The starting design is a 71-residue helical minibinder modelled against a bacterial PIN domain-containing protein.

Target sequence: MSTLVIDASVAVKWFLPEPCSINAIRLLDAGHTLLAPDLLFPECGNVLWKRWLRQEMEADVIPALLSDLCRMDVTIVPTYTLTDEASRIAVTWRRSFYDSIYLALAVSFNGRMVTGDEKLCNALKGTALEQRVVMIGDMA

Starting design: KLTRIKFKLRFLSQLVDGLTDEEISEYADELLEILDKAYDDAENDPDISEEEKEEIRAEIFAIAEKIFERQ

This is the structural model for those sequences.
Amino acid sequence: MSTLVIDASVAVKWFLPEPCSINAIRLLDAGHTLLAPDLLFPECGNVLWKRWLRQEMEADVIPALLSDLCRMDVTIVPTYTLTDEASRIAVTWRRSFYDSIYLALAVSFNGRMVTGDEKLCNALKGTALEQRVVMIGDMA
Amino acid sequence: KLTRIKFKLRFLSQLVDGLTDEEISEYADELLEILDKAYDDAENDPDISEEEKEEIRAEIFAIAEKIFERQ
């Protein structure tokens, strides 16, 4: 049983076949509490919109997938409640403010951020935040 | 609970539809394991009605059939 914060790189794997989509689907197993900041929605929208720009999907798929994400069993936390902690994280460990919002949520709920962003995970190795982030491919 | 299981099966069905036959053969055991877990989660959930469990079973068997047809 664990509290997991998901980001856009993970959420997209539910909707589109990608590397580690199997790992992402397993996050929906019983025993996980799934959280995300509401920032997740515009980030997912942008990822999908870029896919459409590259002619990788139809335009009407974008609102359909975001609607599904809205109805999923993921607890959405207002991003503005996370900005104070995110500010401290961003300055302390020199991570983008957007990444720091997800990390702030993980810290606040004593959980872990699950991500497909290898650069983020590598940057946090050896820091106090190392245990607050995990690569999606390393999830069982 | 019910919502999570239903989305898990939808996402799994979509993944199976998007994989090549070679990828299906490669990942078949993992895909079937996910279906077994979904079956167990639904059967063990006291808040899921018998009618809903029947719908989940039917969906699981449909996905399993797609996997077996392409192995």

Binder helix 1 lies across a largely nonpolar patch of the target. Its Phe11 sits among target Trp14, Phe15, Ile25, Leu28 and Met72, flanked by binder Phe7 and Leu15, while binder Arg4, Lys8 and Arg10 pair with target Asp73, Asp29 and Asp68, respectively. Binder helix 2 runs alongside target Ile22, Arg26, Asp29 and Ala30.

All structures and effects described here come from computational prediction, and none is measured. Each candidate carries replacements in the binder and is compared with the current lead, initially the starting design.

## Candidate 1

Should Lys1Glu and Phe11Trp be made, recognition of the target is predicted to deteriorate sharply. Lys1, in a loop, only grazes target Asp73, and glutamate makes no lasting contact. The indole at position 11 hydrogen-bonds to the backbone of target Lys13 and reaches Pro17 and Ser21, but gives up Phe15, Leu28 and Met72. The larger ring appears unable to sit where phenylalanine does. The starting design remains the current lead.

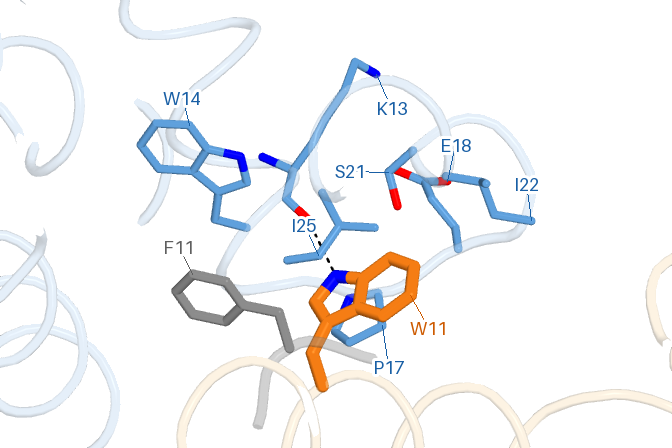
Phe11Trp near target Lys13, Trp14, Pro17 and Ile25, with the old side chain in gray, the new one in orange and target residues in blue. Dashes in these pictures mark polar contacts in a single prediction; the text follows the consensus of the predictions, so the two can differ.

## Candidate 2

Of the current lead and the Arg4Tyr/Phe11Val variant, the better predicted binder is the lead, by a wide margin. The variant cannot be placed reliably on the target. In the lead, Arg4 forms a salt bridge with target Asp73, hydrogen-bonds to the His32 and Asp73 backbones, and rests on Leu28 and Leu34. Tyrosine lacks that charge and valine is much smaller than phenylalanine, so either could be responsible.

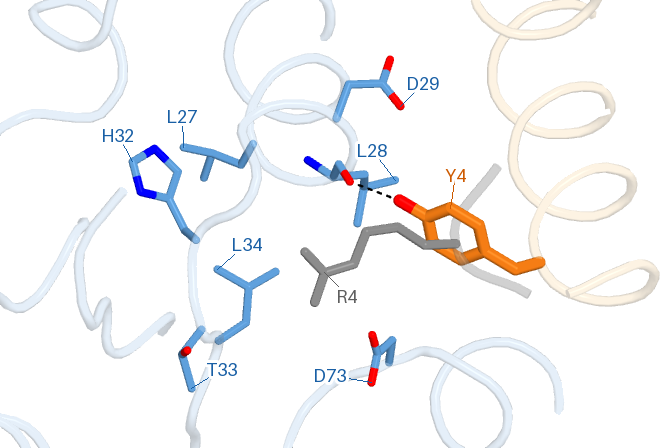
Arg4Tyr near target Leu28, His32, Leu34 and Asp73.

## Candidate 3

For Phe11Thr with Leu15Thr, predicted binding falls far below that of the current lead. No dependable binding arrangement emerges. Leu15 normally covers target Pro17, Ser21 and Ile25, one helical turn from Phe11. Short, polar threonines at both positions would probably leave much of this nonpolar surface uncovered.

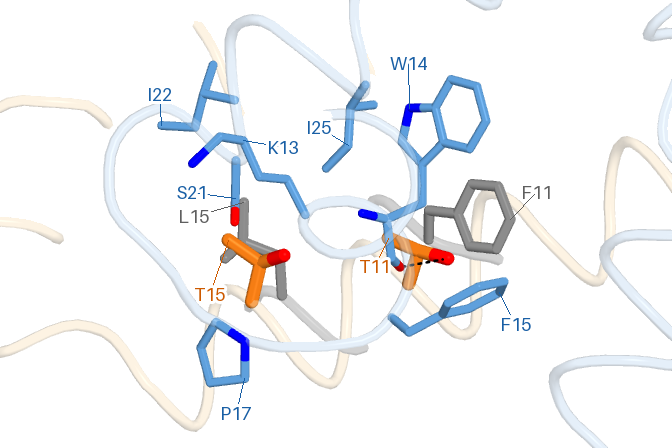
Phe11Thr and Leu15Thr near target Trp14, Phe15, Pro17 and Ile25.

## Candidate 4

Together, Arg4Gln and Phe11Leu greatly weaken the modelled interaction. Glutamine still hydrogen-bonds to target Asp73, but loses the salt bridge and the contacts with Leu28, His32 and Leu34. Leucine keeps target Trp14 and Phe15 without reaching Ile25, Leu28 or Met72. Each replacement retains some of the original chemistry but appears to span too little of its site.

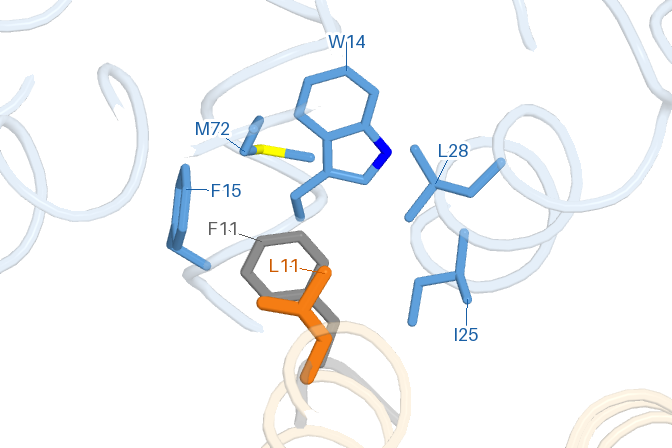
Phe11Leu near target Trp14, Phe15, Ile25, Leu28 and Met72.

## Candidate 5

In the Gln14Tyr/Leu15Trp variant, predicted recognition of the target is poorer. Gln14, on helix 1, only brushes target Trp14 and Phe15, whereas tyrosine rests against Phe15. Tryptophan at position 15 keeps target Pro17 and Ser21 but loses Ile25, and binder Leu31 separates from target Ile22. The added bulk may disturb the fit of both helices.

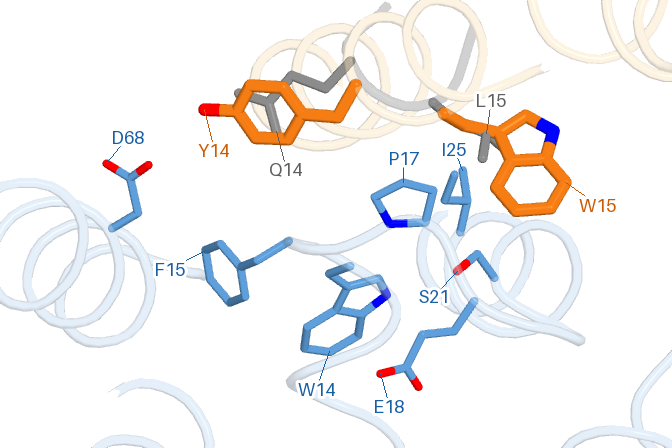
Gln14Tyr and Leu15Trp near target Phe15, Pro17, Ser21 and Ile25.

## Candidate 6

If Lys8Gln and Leu31Gln are introduced, binding is expected to weaken. Gln8 keeps the packing against target Ile25 and Leu28 and hydrogen-bonds to the Ile25 backbone, but cannot form the salt bridge to Asp29. On helix 2, Gln31 still meets target Ile22, now with a polar group against hydrocarbon. Binder Glu30 also loses its pairing with target Arg26. Both the lost charge pairs and the polar mismatch may contribute.

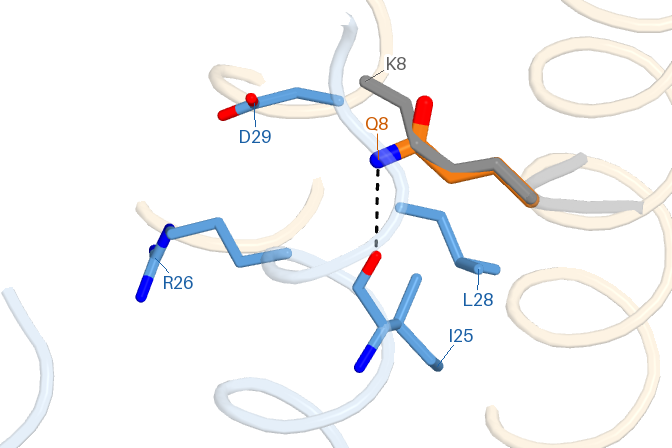
Lys8Gln near target Ile25, Leu28 and Asp29.

## Candidate 7

Between the Phe7Tyr/Glu30Pro variant and the current lead, the prediction strongly favors the lead. The variant's position on the target is uncertain. Tyrosine adds a hydroxyl to a ring that lies against target Asp68, Arg71 and Met72. Proline removes the salt bridge to target Arg26 and, lacking a backbone amide hydrogen, may distort helix 2. The tyrosine therefore cannot be judged separately.

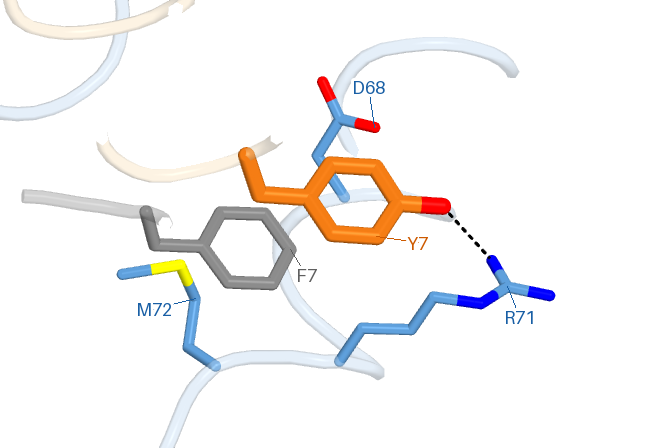
Phe7Tyr near target Asp68, Arg71 and Met72.

## Candidate 8

With Lys8Glu and Leu15Ala, computed binding deteriorates markedly. Glutamate puts a negative charge beside target Asp29, turning an attraction into a likely repulsion. Alanine loses target Pro17 and Ser21 and scarcely reaches Ile25. Binder Arg4 also loses its backbone hydrogen bonds to target His32 and Asp73, which suggests that the disturbance extends along helix 1.

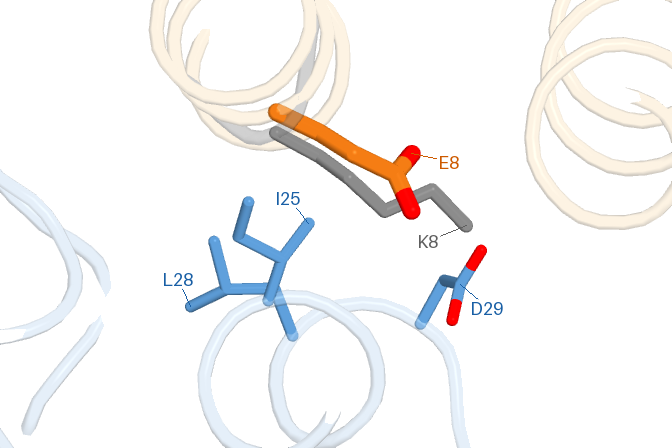
Lys8Glu near target Ile25, Leu28 and Asp29.

## Candidate 9

The predicted effect of Phe11Leu with Leu15Asn is a much weaker interaction. No credible complex is obtained. Leucine covers less of the target than phenylalanine in candidate 4, and asparagine now brings a polar amide to the site beside target Pro17 and Ile25. The combination plausibly erodes the nonpolar center of the interface.

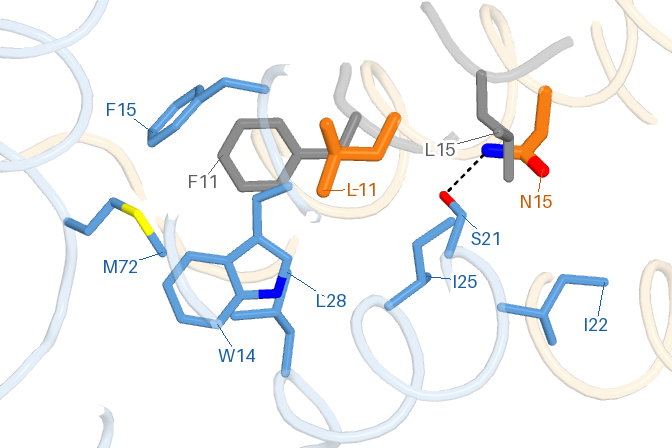
Phe11Leu and Leu15Asn near target Trp14, Phe15, Ser21 and Ile25.

## Candidate 10

In the Phe7Leu/Gln14Met variant, the target is predicted to be recognized less well. Leu7 retains target Met72 but loses Asp68 and Arg71, against which the broad phenyl ring lies. Met14 settles on target Phe15, and binder Leu19 gains contact with target Glu18 and Pro19. The loss at position 7 may outweigh these additions, although the replacements are not tested apart.

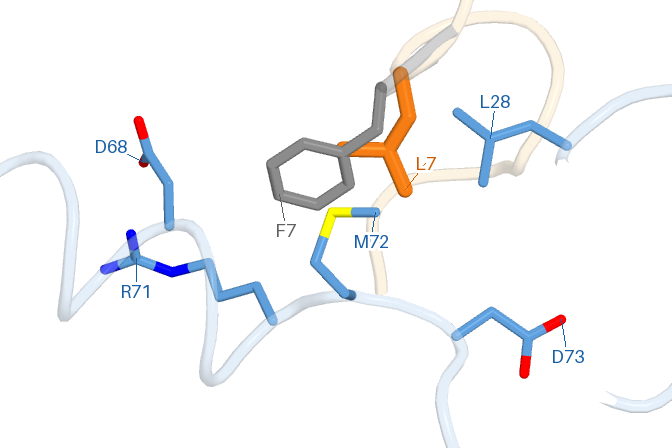
Phe7Leu near target Asp68, Arg71 and Met72.

## Candidate 11

Should Lys1Asn accompany Phe11Trp, recognition is expected to decline steeply. The model gives no trustworthy placement for this variant. Lys1 has little contact to lose, and tryptophan now features in large declines with different partners at position 1. A poor fit of the indole in the pocket around target Phe15, Leu28 and Met72 is the likelier cause.

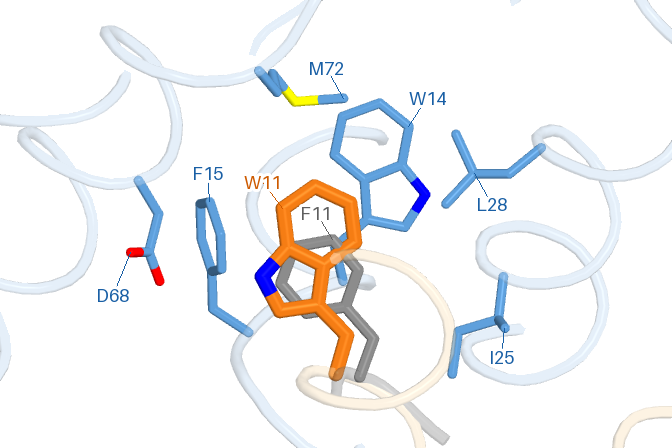
Phe11Trp near target Trp14, Phe15, Leu28 and Met72.

## Candidate 12

Of the current lead and the Leu15Ser/Asp41Trp variant, the lead is predicted to bind far better. How the variant would dock is unresolved. Serine is probably too small and polar to cover target Pro17 and Ile25. Tryptophan removes a negative charge near target Asp29, but adds bulk where Asp41, on helix 2, hydrogen-bonds to the target Ala30 backbone.

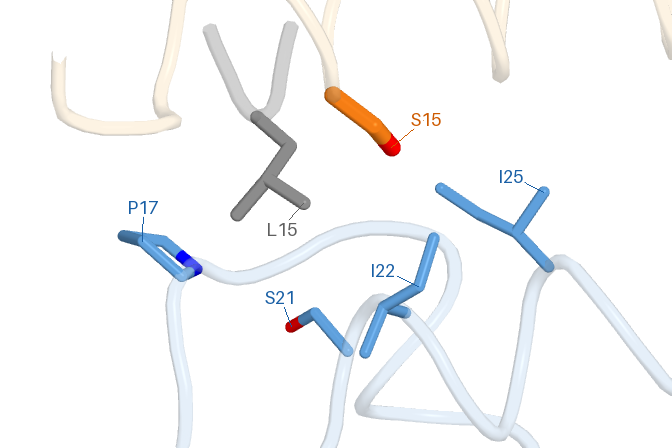
Leu15Ser near target Pro17, Ser21, Ile22 and Ile25.

## Candidate 13

For Phe11Tyr with Asp41Glu, modelled binding drops substantially relative to the current lead. Both replacements are conservative, yet no well-defined complex results. Glutamate lengthens an acidic side chain at the edge of the interface, while tyrosine brings a hydroxyl into its nonpolar center. Burying that hydroxyl could be costly, which would agree with the declines accompanying every other replacement of Phe11.

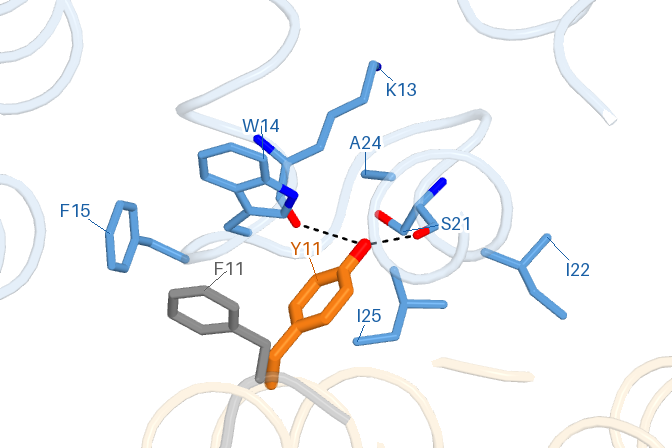
Phe11Tyr near target Trp14, Phe15, Ser21 and Ile25.

## Candidate 14

Phe7Val and Ser13Glu together weaken the predicted interaction. Position 13 has no persistent target contact as either residue. Valine, like leucine before it, keeps only target Met72, and binder Arg4 loses target Leu28, His32 and Leu34. The ring at position 7 may thus help seat this end of helix 1. The starting design is still the current lead.

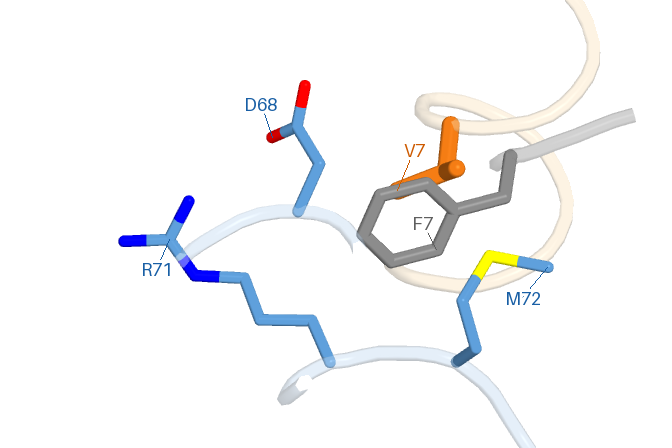
Phe7Val near target Asp68, Arg71 and Met72.

## Candidate 15

In the Arg10Lys/Gln14Arg variant, predicted recognition of the target is better. Lys10 preserves the salt bridge to target Asp68 and, like arginine, lies near the positive Arg71. Arg14 packs against target Phe15 and also pairs with Asp68, where glutamine makes only glancing contacts. Its long, charged side chain plausibly explains the gain, though Lys10 may contribute. Binder Asp41 loses its hydrogen bond to target Ala30, so that bond appears dispensable. Both replacements are carried forward as the current lead.

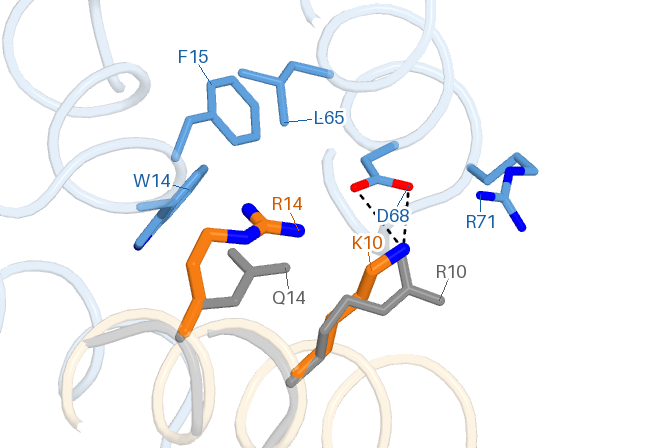
Arg10Lys and Gln14Arg near target Phe15, Asp68 and Arg71.

## Candidate 16

If Arg14Lys and Ile34Tyr are made in the new lead, binding is expected to weaken severely. Despite its charge, Lys14 loses the salt bridge to target Asp68 and only skims Phe15 and Pro17. On helix 2, Tyr34 hydrogen-bonds to target Arg26 and meets Ile22, but gives up the contact of isoleucine with Ile25. Binder Tyr27 also leaves target Ile22. Poorer packing on both helices may account for the decline, and candidate 15 remains the current lead.

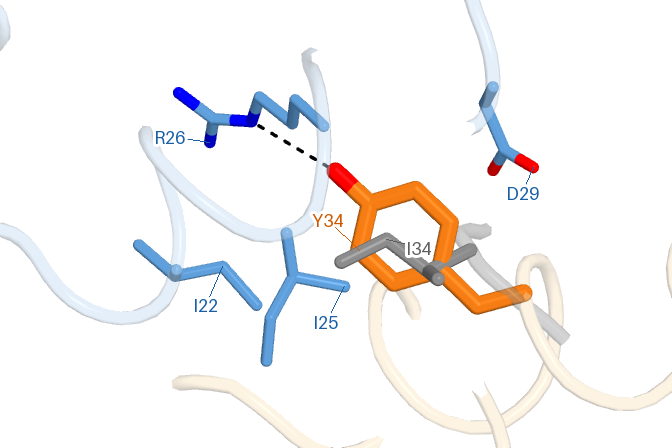
Ile34Tyr near target Ile22, Ile25 and Arg26.

## Candidate 17

Of the current lead and the Arg14Met/Asp41Glu variant, the better predicted binder is the variant. Methionine keeps the packing on target Phe15 without the salt bridge to Asp68, suggesting that nonpolar contact can suffice here. Unlike Asp41 in the lead, Glu41 reaches target Ala30, packing against it and hydrogen-bonding to its backbone despite the nearby negative Asp29. Binder Leu15 gains target Glu18 and Ile22, and binder Leu19 gains Pro19. Neither replacement can be credited alone, but their success here points to the Phe7 and Phe11 replacements as the liabilities in candidates 10 and 13. Both are retained.

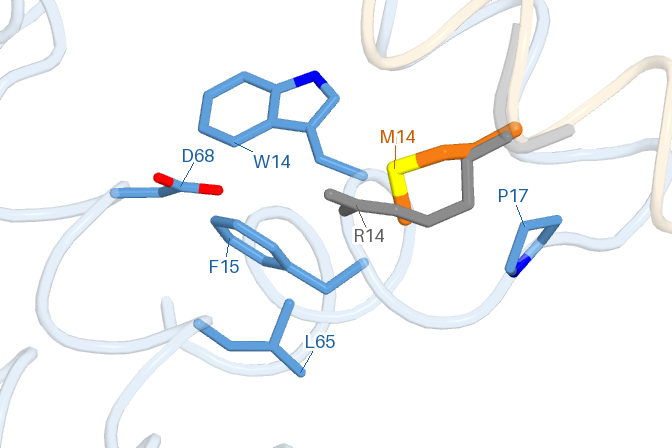
Arg14Met near target Trp14, Phe15 and Asp68.

## Final design and target preferences

Candidate 17 is the best design overall. It differs from the start by Arg10Lys, Gln14Met and Asp41Glu, has a confidently modelled interface and is predicted to bind far better.

Final design: KLTRIKFKLKFLSMLVDGLTDEEISEYADELLEILDKAYDEAENDPDISEEEKEEIRAEIFAIAEKIFERQ

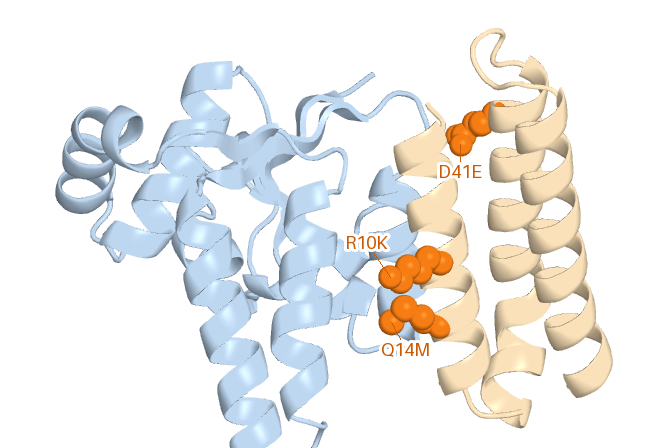
The final complex, with the target in pale blue, the binder in pale orange and the side chains that differ from the start as orange spheres.

Because the replacements come in pairs, preferences at single positions are inferences. The predictions favor a nonpolar core on binder helix 1: Phe11 among target Trp14, Phe15, Ile25, Leu28 and Met72, Phe7 against target Asp68, Arg71 and Met72, and Leu15 over target Pro17, Ser21 and Ile25. Around it, they favor positive side chains facing the target's aspartates, with Arg4 at Asp73, Lys8 at Asp29 and Lys10 at Asp68. Position 14 appears to suit a long, flexible side chain that lies on target Phe15, such as methionine or arginine.

On helix 2, the favored design keeps Tyr27, Leu31 and Ile34 against the target helix bearing Ile22 and Ile25. Binder Glu30 and Glu33 pair with target Arg26, Lys37 pairs with target Asp29, and Glu41 reaches target Ala30.

The predictions argue against smaller, larger or more polar residues at position 11, smaller aliphatic residues at position 7, and small, polar or bulky substitutes for Leu15. They also disfavor removing the positive charge at position 4 or 8 and, less certainly, placing proline at 30, glutamine at 31 or tyrosine at 34.